# Mutating an antibody Fv against ribose 5-phosphate isomerase B

The target is ribose 5-phosphate isomerase B from unclassified Elusimicrobiota.

Target sequence: MRIALGADHGGFPAKDALARRLIRAGHAVVDFGTDSEASTDYPDYARAVGRAVARGRVDRGVLICGTGIGMSIAANKVPGVRAAVVWNDKTAALAAEHNGANVLCLGGRVHSKAAIARMVAVWLATPFGEGRHARRLRKIARMEKGGDR

Starting Fv, numbered sequentially along each chain: VH: QVQLQQSGPGLVKPSQTLSLTCGISGDSLTNIDAEWNWLRQSPSRGLEWLGRTIYLNKWFNDYAVSMKSRITINPDTSRNQFSLQLNSVTPEDTAVYYCARFLVIPRPGGQEDVGVWGRGTLVTVSS VL: QSVLTQPPSASGTPGQRVTISCSGSSSNILNGVVNWYQQVPGKPPKLLIYYNNERESGVSDRFSGSKSGTSASLAISGLQSEDEADYYCEAWDYILKAGVFGGGTKLTVL

The two are predicted to dock like this:
Amino acid sequence: MRIALGADHGGFPAKDALARRLIRAGHAVVDFGTDSEASTDYPDYARAVGRAVARGRVDRGVLICGTGIGMSIAANKVPGVRAAVVWNDKTAALAAEHNGANVLCLGGRVHSKAAIARMVAVWLATPFGEGRHARRLRKIARMEKGGDR
Amino acid sequence: QVQLQQSGPGLVKPSQTLSLTCGISGDSLTNIDAEWNWLRQSPSRGLEWLGRTIYLNKWFNDYAVSMKSRITINPDTSRNQFSLQLNSVTPEDTAVYYCARFLVIPRPGGQEDVGVWGRGTLVTVSS
Amino acid sequence: QSVLTQPPSASGTPGQRVTISCSGSSSNILNGVVNWYQQVPGKPPKLLIYYNNERESGVSDRFSGSKSGTSASLAISGLQSEDEADYYCEAWDYILKAGVFGGGTKLTVL
């Protein structure tokens, strides 16, 4: 699978650890940074990852900041992105199965590197449920820049 | 600053392989932000996307569904160029062929051209 | 048949505002982004608008793009004779896993 990664300074160490695990698991990774703990603006990385997903360059994106919340808010401004903040294996599974999240957002200061990697693995392995969930995604997509249908 | 130089024959016989090359100056083929595309245009079909090659941690190709059985796009990092091969051509493959670079994401604070096109190469498939 | 649908022609007089529509589906425009290209006869296409509403370097602010649901729109304000060209929309299709284009719109400046 092709996966884009992004993190601010609060998520950078977890992003690097995740990248190595994903490559070892046979995924292709494009890393949009950051590459240090120097202070950065998380919306820049959310935009980069979100645009890569929305253009179909990658299959999935992962964004890591302090809590993951800011990354989710910013990424969801990119049309076509469904970014979900998750905090355990159950929410990672549901983000895939129910919500068709194409971007996962995690807290690098909230969760261990191992927990982040496990949640990403669960999300990647869980298929979208289709059916009523597909209908709901179409309603969400219609809300983007042009009204509520 | 980025320029794309197309080369290849303008006449190809039916059932043979169409081969074109796109040389790159002012950027690297391994630029992780770039997509290296082949497209074509004819009066009957309009503008068609054929495929692309992308460098991530390895090379990936995406091909139009209608072309998948006949198309190959090959990156050549040593020459900083990428090629198109289209097998088993017919007169329906007559078109102007373009290579193009698209930046998926401009770097923050960058002022770069997002889309750059080659001049085009008319390829006629005829006996 | 192009995957994205555009009107085959559009026209306007100098100084007017013209819009060109592009209709797609849930597999492309609804869940993705749209690019717009201008093509002057005898030349390759030129990128005008990317990611729905961002202008390429050197493109006049008379050109603007928008997206609503499964449709996108290119607007040209203050129409000039040099705007006479063909205009194409493009998006990624997530089912086809391919770039898809509209059939093009020939803009005539009267």

All structures and effects on binding here are a prediction model's estimates, and none has been measured.

## Trial 1: heavy L56R

Heavy L56, in CDR-H2, lies against target R2 and V30. Arginine here is predicted to weaken binding greatly, and the complex has no reliable pose. A positive charge beside target R2 is a plausible cause, though the structure is too uncertain to say.

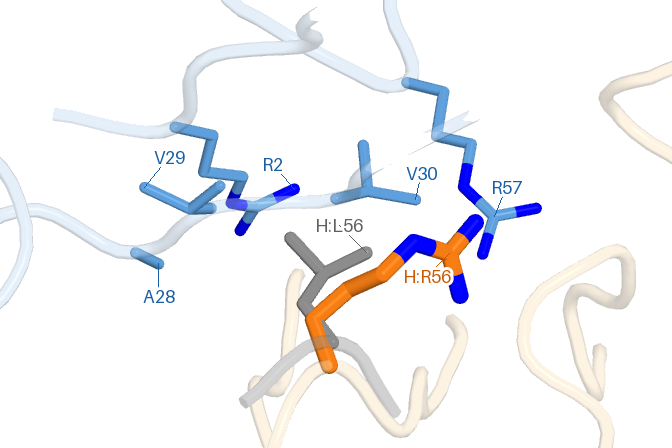
Heavy L56R near target R2, A28 and V30, with the old side chain gray, the new one orange and target residues blue. These views use one predicted model apiece and draw its polar contacts as dashes; only those that persist from model to model count as bonds in the text.

## Trial 2: heavy I32K and light N31F

Heavy I32, in CDR-H1, makes a backbone hydrogen bond to target R57, and light N31, in CDR-L1, hydrogen-bonds to target R82. The pair is predicted to boost binding and is carried forward. Heavy K32 retains the backbone bond, while light F31 settles against target L137, R138 and A141. Covering that partly nonpolar helix face probably helps, but the two mutations are not separated.

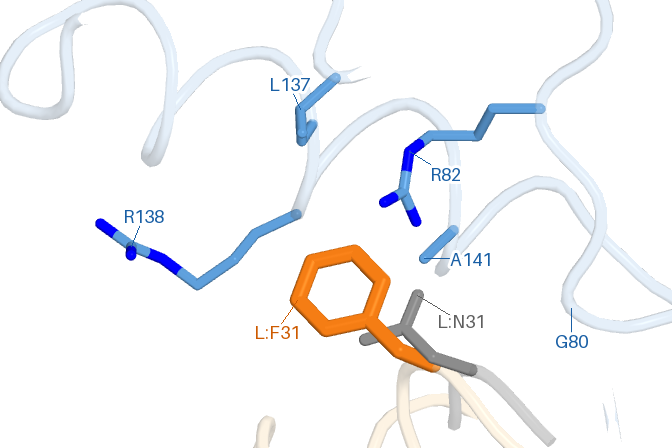
Light N31F with target R82, L137, R138 and A141.

## Trial 3: heavy K32I and light F31R

This trial restores isoleucine at heavy 32, whose backbone bonds to target R57, and replaces the light-chain ring resting on target L137, R138 and A141. Predicted binding is sharply diminished. Heavy I32 keeps its bond. Light R31 finds a backbone hydrogen bond with target N102 but sits near target R60 and R82, and the salt bridge from light K67 to target E144 disappears. Repulsion and lost packing may both contribute.

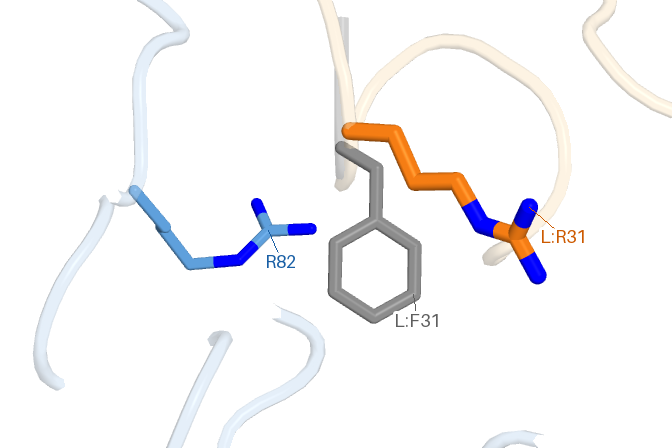
Light F31R beside target R82.

## Trial 4: heavy E35Q

Heavy E35, in CDR-H1, forms salt bridges with target R55 and R57. Glutamine is predicted to weaken binding severely, leaving no trustworthy pose. Since the shape hardly changes, the missing negative charge is the likely explanation.

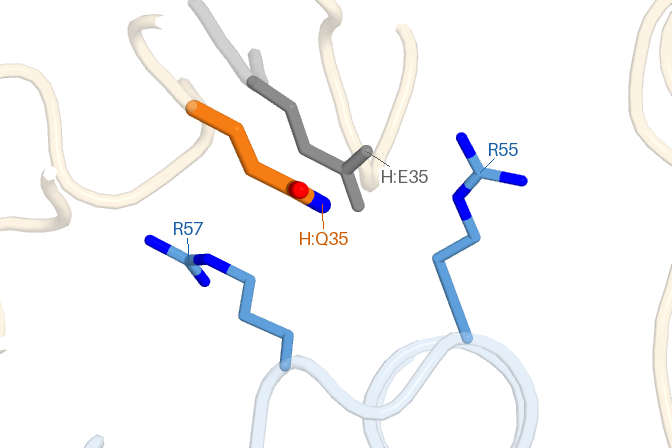
Heavy E35Q with target R55 and R57.

## Trial 5: light E54W

Light E54, in CDR-L2, only grazes target R51 in the best design so far. The mutation is predicted to diminish binding. Tryptophan reaches target G147, but light K67 loses its salt bridge. Packing on a glycine is probably poor compensation for giving up an acid near so basic a surface.

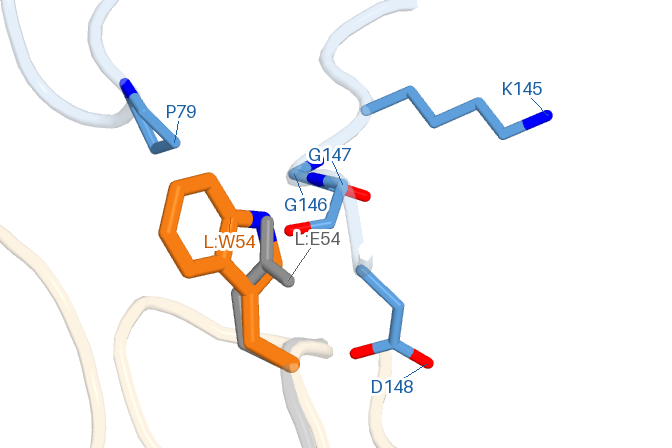
Light E54W with target P79 and K145 through D148.

## Trial 6: heavy L56P and light Y51E

Heavy L56 touches target V30, and light Y51, in CDR-L2, lies against target R51 and R55. Together the mutations are predicted to weaken binding substantially. The proline still touches V30 and the glutamate pairs with target R51, but light L30 leaves target R142 and the light K67 salt bridge breaks. Either losing the ring or constraining the CDR-H2 backbone could outweigh the new ion pair.

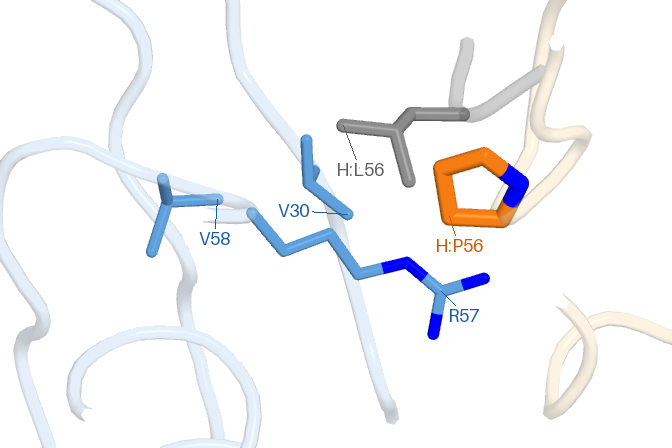
Heavy L56P with target V30, R57 and V58.

## Trial 7: light F31Q and light Y51R

Two light-chain rings are replaced: F31, on target L137, R138 and A141, and Y51, on target R51 and R55. The pair is predicted to diminish binding greatly. The glutamine merely brushes target G80 and R82, and the new arginine faces the like charge of target R51. A salt bridge gained between light K97 and target D59 apparently cannot offset these changes.

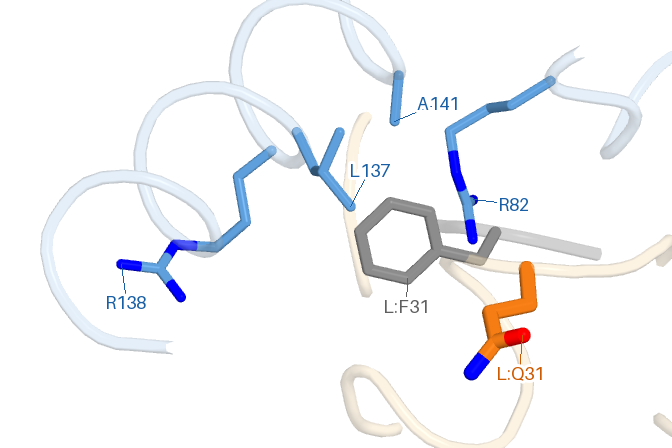
Light F31Q with target R82, L137, R138 and A141.

## Trial 8: heavy R52K

Heavy R52, in CDR-H2, hydrogen-bonds to the backbone of target G56, despite sitting near target R2. Lysine is predicted to weaken binding markedly, and no dependable pose emerges. The charge is unchanged, so arginine's reach and hydrogen-bonding geometry are probably what matter.

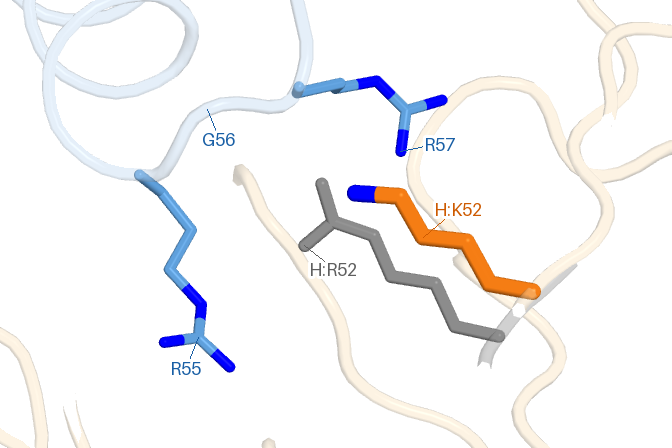
Heavy R52K with target R55, G56 and R57.

## Trial 9: heavy F60V

Heavy F60, in CDR-H2, rests on target R2 and A28. Valine is predicted to strengthen binding greatly and joins the best design so far. It touches only R2, but heavy K58 now meets target A28, while heavy N57 contacts target I23 and forms a backbone-to-backbone hydrogen bond with target V29. Removing the ring seems to let the loop settle against the target's strand.

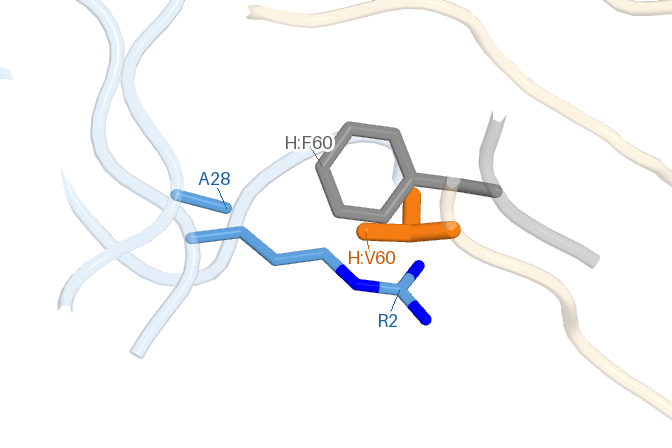
Heavy F60V with target R2 and A28.

## Trial 10: heavy E35D and heavy V104R

Heavy E35 now scarcely contacts target R57, while heavy V104, in CDR-H3, sits against target R51, A52 and R57. The combination is predicted to diminish binding. Heavy D35 forms a salt bridge with R57, and heavy R104 adds contact with target F32 and a hydrogen bond to the target A48 backbone. However, it also brings positive charge close to R57, which may cost more than those contacts return.

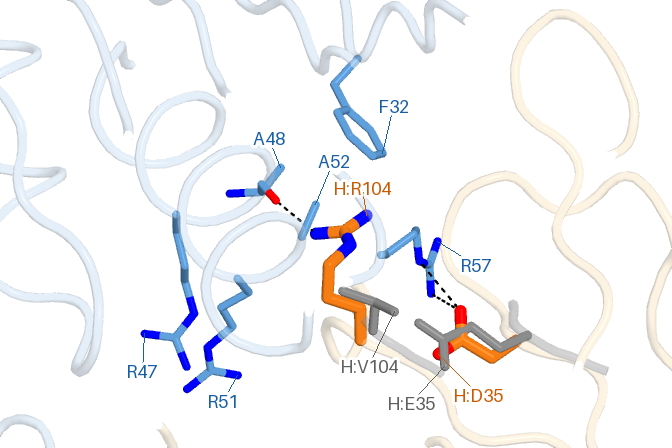
Heavy E35D and V104R with target F32, A48, R51, A52 and R57.

## Trial 11: light L30Y

Light L30, in CDR-L1, nestles against target R138, A141 and R142. Tyrosine is predicted to weaken binding considerably. It keeps A141 and R142 but loses R138, suggesting that the longer, flat ring fits this helix face less well than leucine.

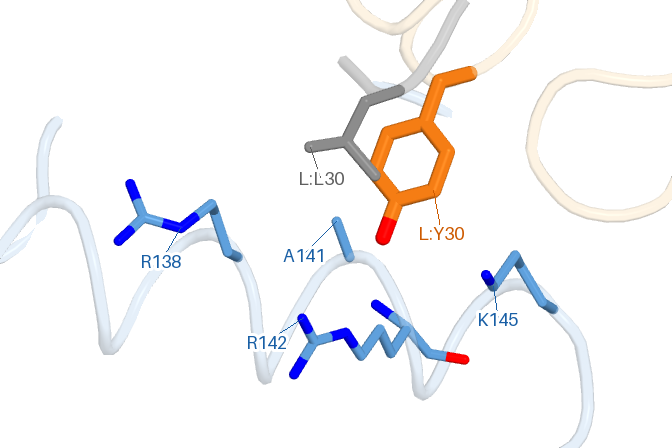
Light L30Y with target R138, A141, R142 and K145.

## Trial 12: heavy E35D and heavy V104I

Again heavy E35 starts out grazing target R57, and heavy V104 touching target R51, A52 and R57. This pair is predicted to boost binding and is kept. Heavy D35 has no consistent contact, while heavy I104 extends to target F32 and A48 and makes a backbone hydrogen bond with R51. Only position 104 differs from trial 10, so isoleucine is preferred to arginine, probably because it packs without repulsion. Its advantage over valine is not isolated.

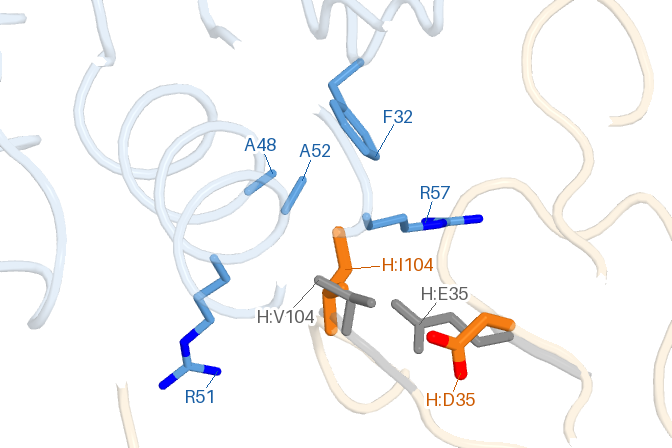
Heavy E35D and V104I with target F32, A48, R51, A52 and R57.

## Trial 13: heavy N57T and light F31N

Heavy N57 touches target I23 and hydrogen-bonds to the target V29 backbone, and light F31 covers target L137, R138 and A141. The mutations are predicted to diminish binding sharply. Threonine preserves the heavy-chain contacts, whereas light N31 only skims target G80, R82 and A141. Losing the ring is the likelier cause, although CDR-H3 contacts also shift.

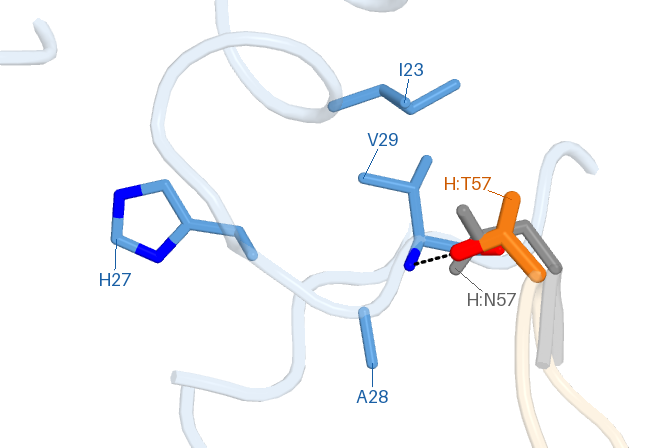
Heavy N57T with target I23, H27, A28 and V29.

## Trial 14: heavy D33Y and heavy I105P

Heavy D33, in CDR-H1, hardly reaches target F32 and R57, while heavy I105, in CDR-H3, leans on target R47 and A48. The pair is predicted to strengthen binding and becomes the best design so far. Heavy Y33 packs against F32 and makes a backbone hydrogen bond to R57. The proline contributes little contact, but heavy P108 takes over R47, and salt bridges form from heavy D35 to R57 and light K67 to target E144. Aromatic packing, a reshaped CDR-H3, or both may be responsible.

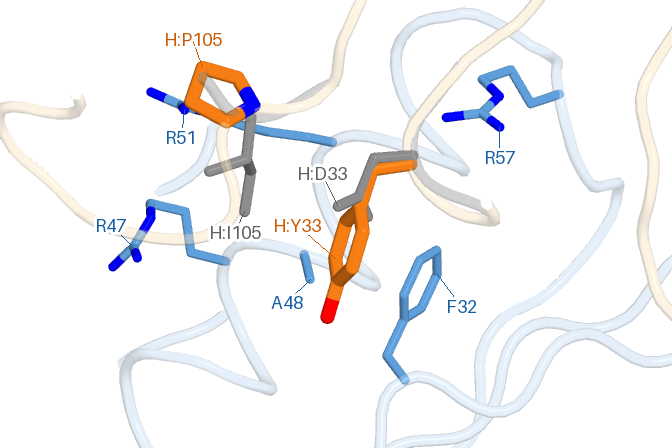
Heavy D33Y and I105P with target F32, R47, A48, R51 and R57.

## Trial 15: heavy I104V

Heavy I104 contacts target R51, A52 and R57. Returning to valine leaves predicted binding essentially unchanged, so isoleucine stays. Valine covers the same residues plus target A48, suggesting that either branched side chain suffices in this setting.

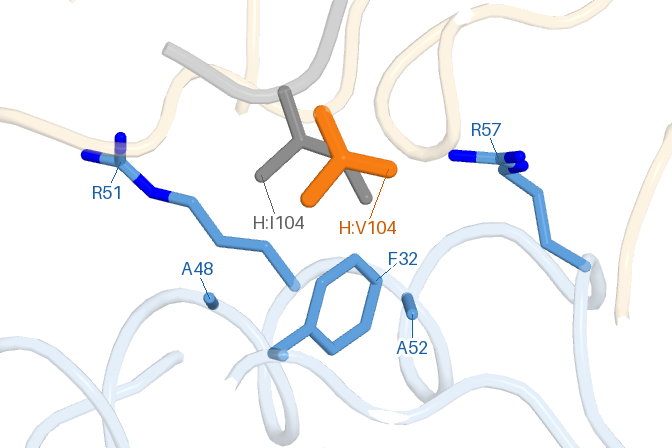
Heavy I104V with target F32, A48, R51, A52 and R57.

## The best design and what the target favors

The best design comes from trial 14 and carries heavy I32K, D33Y, E35D, F60V, V104I and I105P, plus light N31F. It has a confidently modelled interface and is predicted to bind much more strongly than the starting Fv.

Its sequence: VH: QVQLQQSGPGLVKPSQTLSLTCGISGDSLTNKYADWNWLRQSPSRGLEWLGRTIYLNKWVNDYAVSMKSRITINPDTSRNQFSLQLNSVTPEDTAVYYCARFLIPPRPGGQEDVGVWGRGTLVTVSS VL: QSVLTQPPSASGTPGQRVTISCSGSSSNILFGVVNWYQQVPGKPPKLLIYYNNERESGVSDRFSGSKSGTSASLAISGLQSEDEADYYCEAWDYILKAGVFGGGTKLTVL

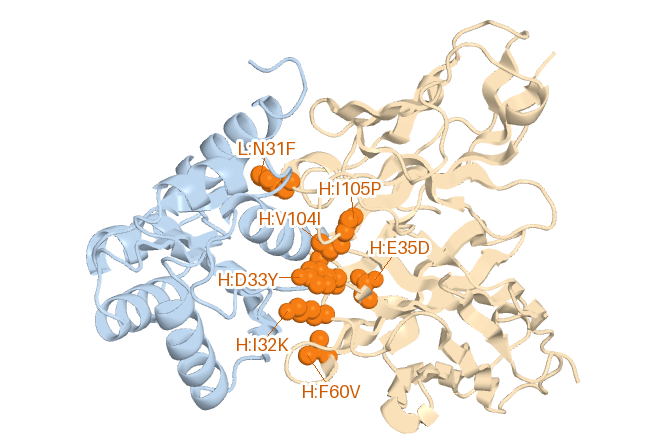
The final complex, with the target pale blue, the binder pale orange and side chains that differ from the start as orange spheres.

Around target R51 through R57, the predictions favor an acid at heavy 35, arginine at heavy 52 for bonding to the target backbone, and valine or isoleucine at heavy 104. Light E54 is worth keeping, as probably is light Y51. Heavy D62 and light E90 also pair with target arginines, though neither was varied.

Along the target strand from A28 to D31, the predictions favor valine over phenylalanine at heavy 60, apparently making room for backbone pairing by heavy 57. Leucine remains the choice at heavy 56, and heavy Y33 covers neighboring target F32. On the helix from target L137 to R142, they favor leucine at light 30 and probably phenylalanine at light 31, though the latter was only ever changed alongside another position.

The main thing to avoid is new positive charge facing the target's arginines, since every variant that introduced an arginine is predicted to bind more weakly. The predictions also argue against neutralizing heavy 35, swapping heavy R52 for lysine, and putting bulky rings at light 30 or 54.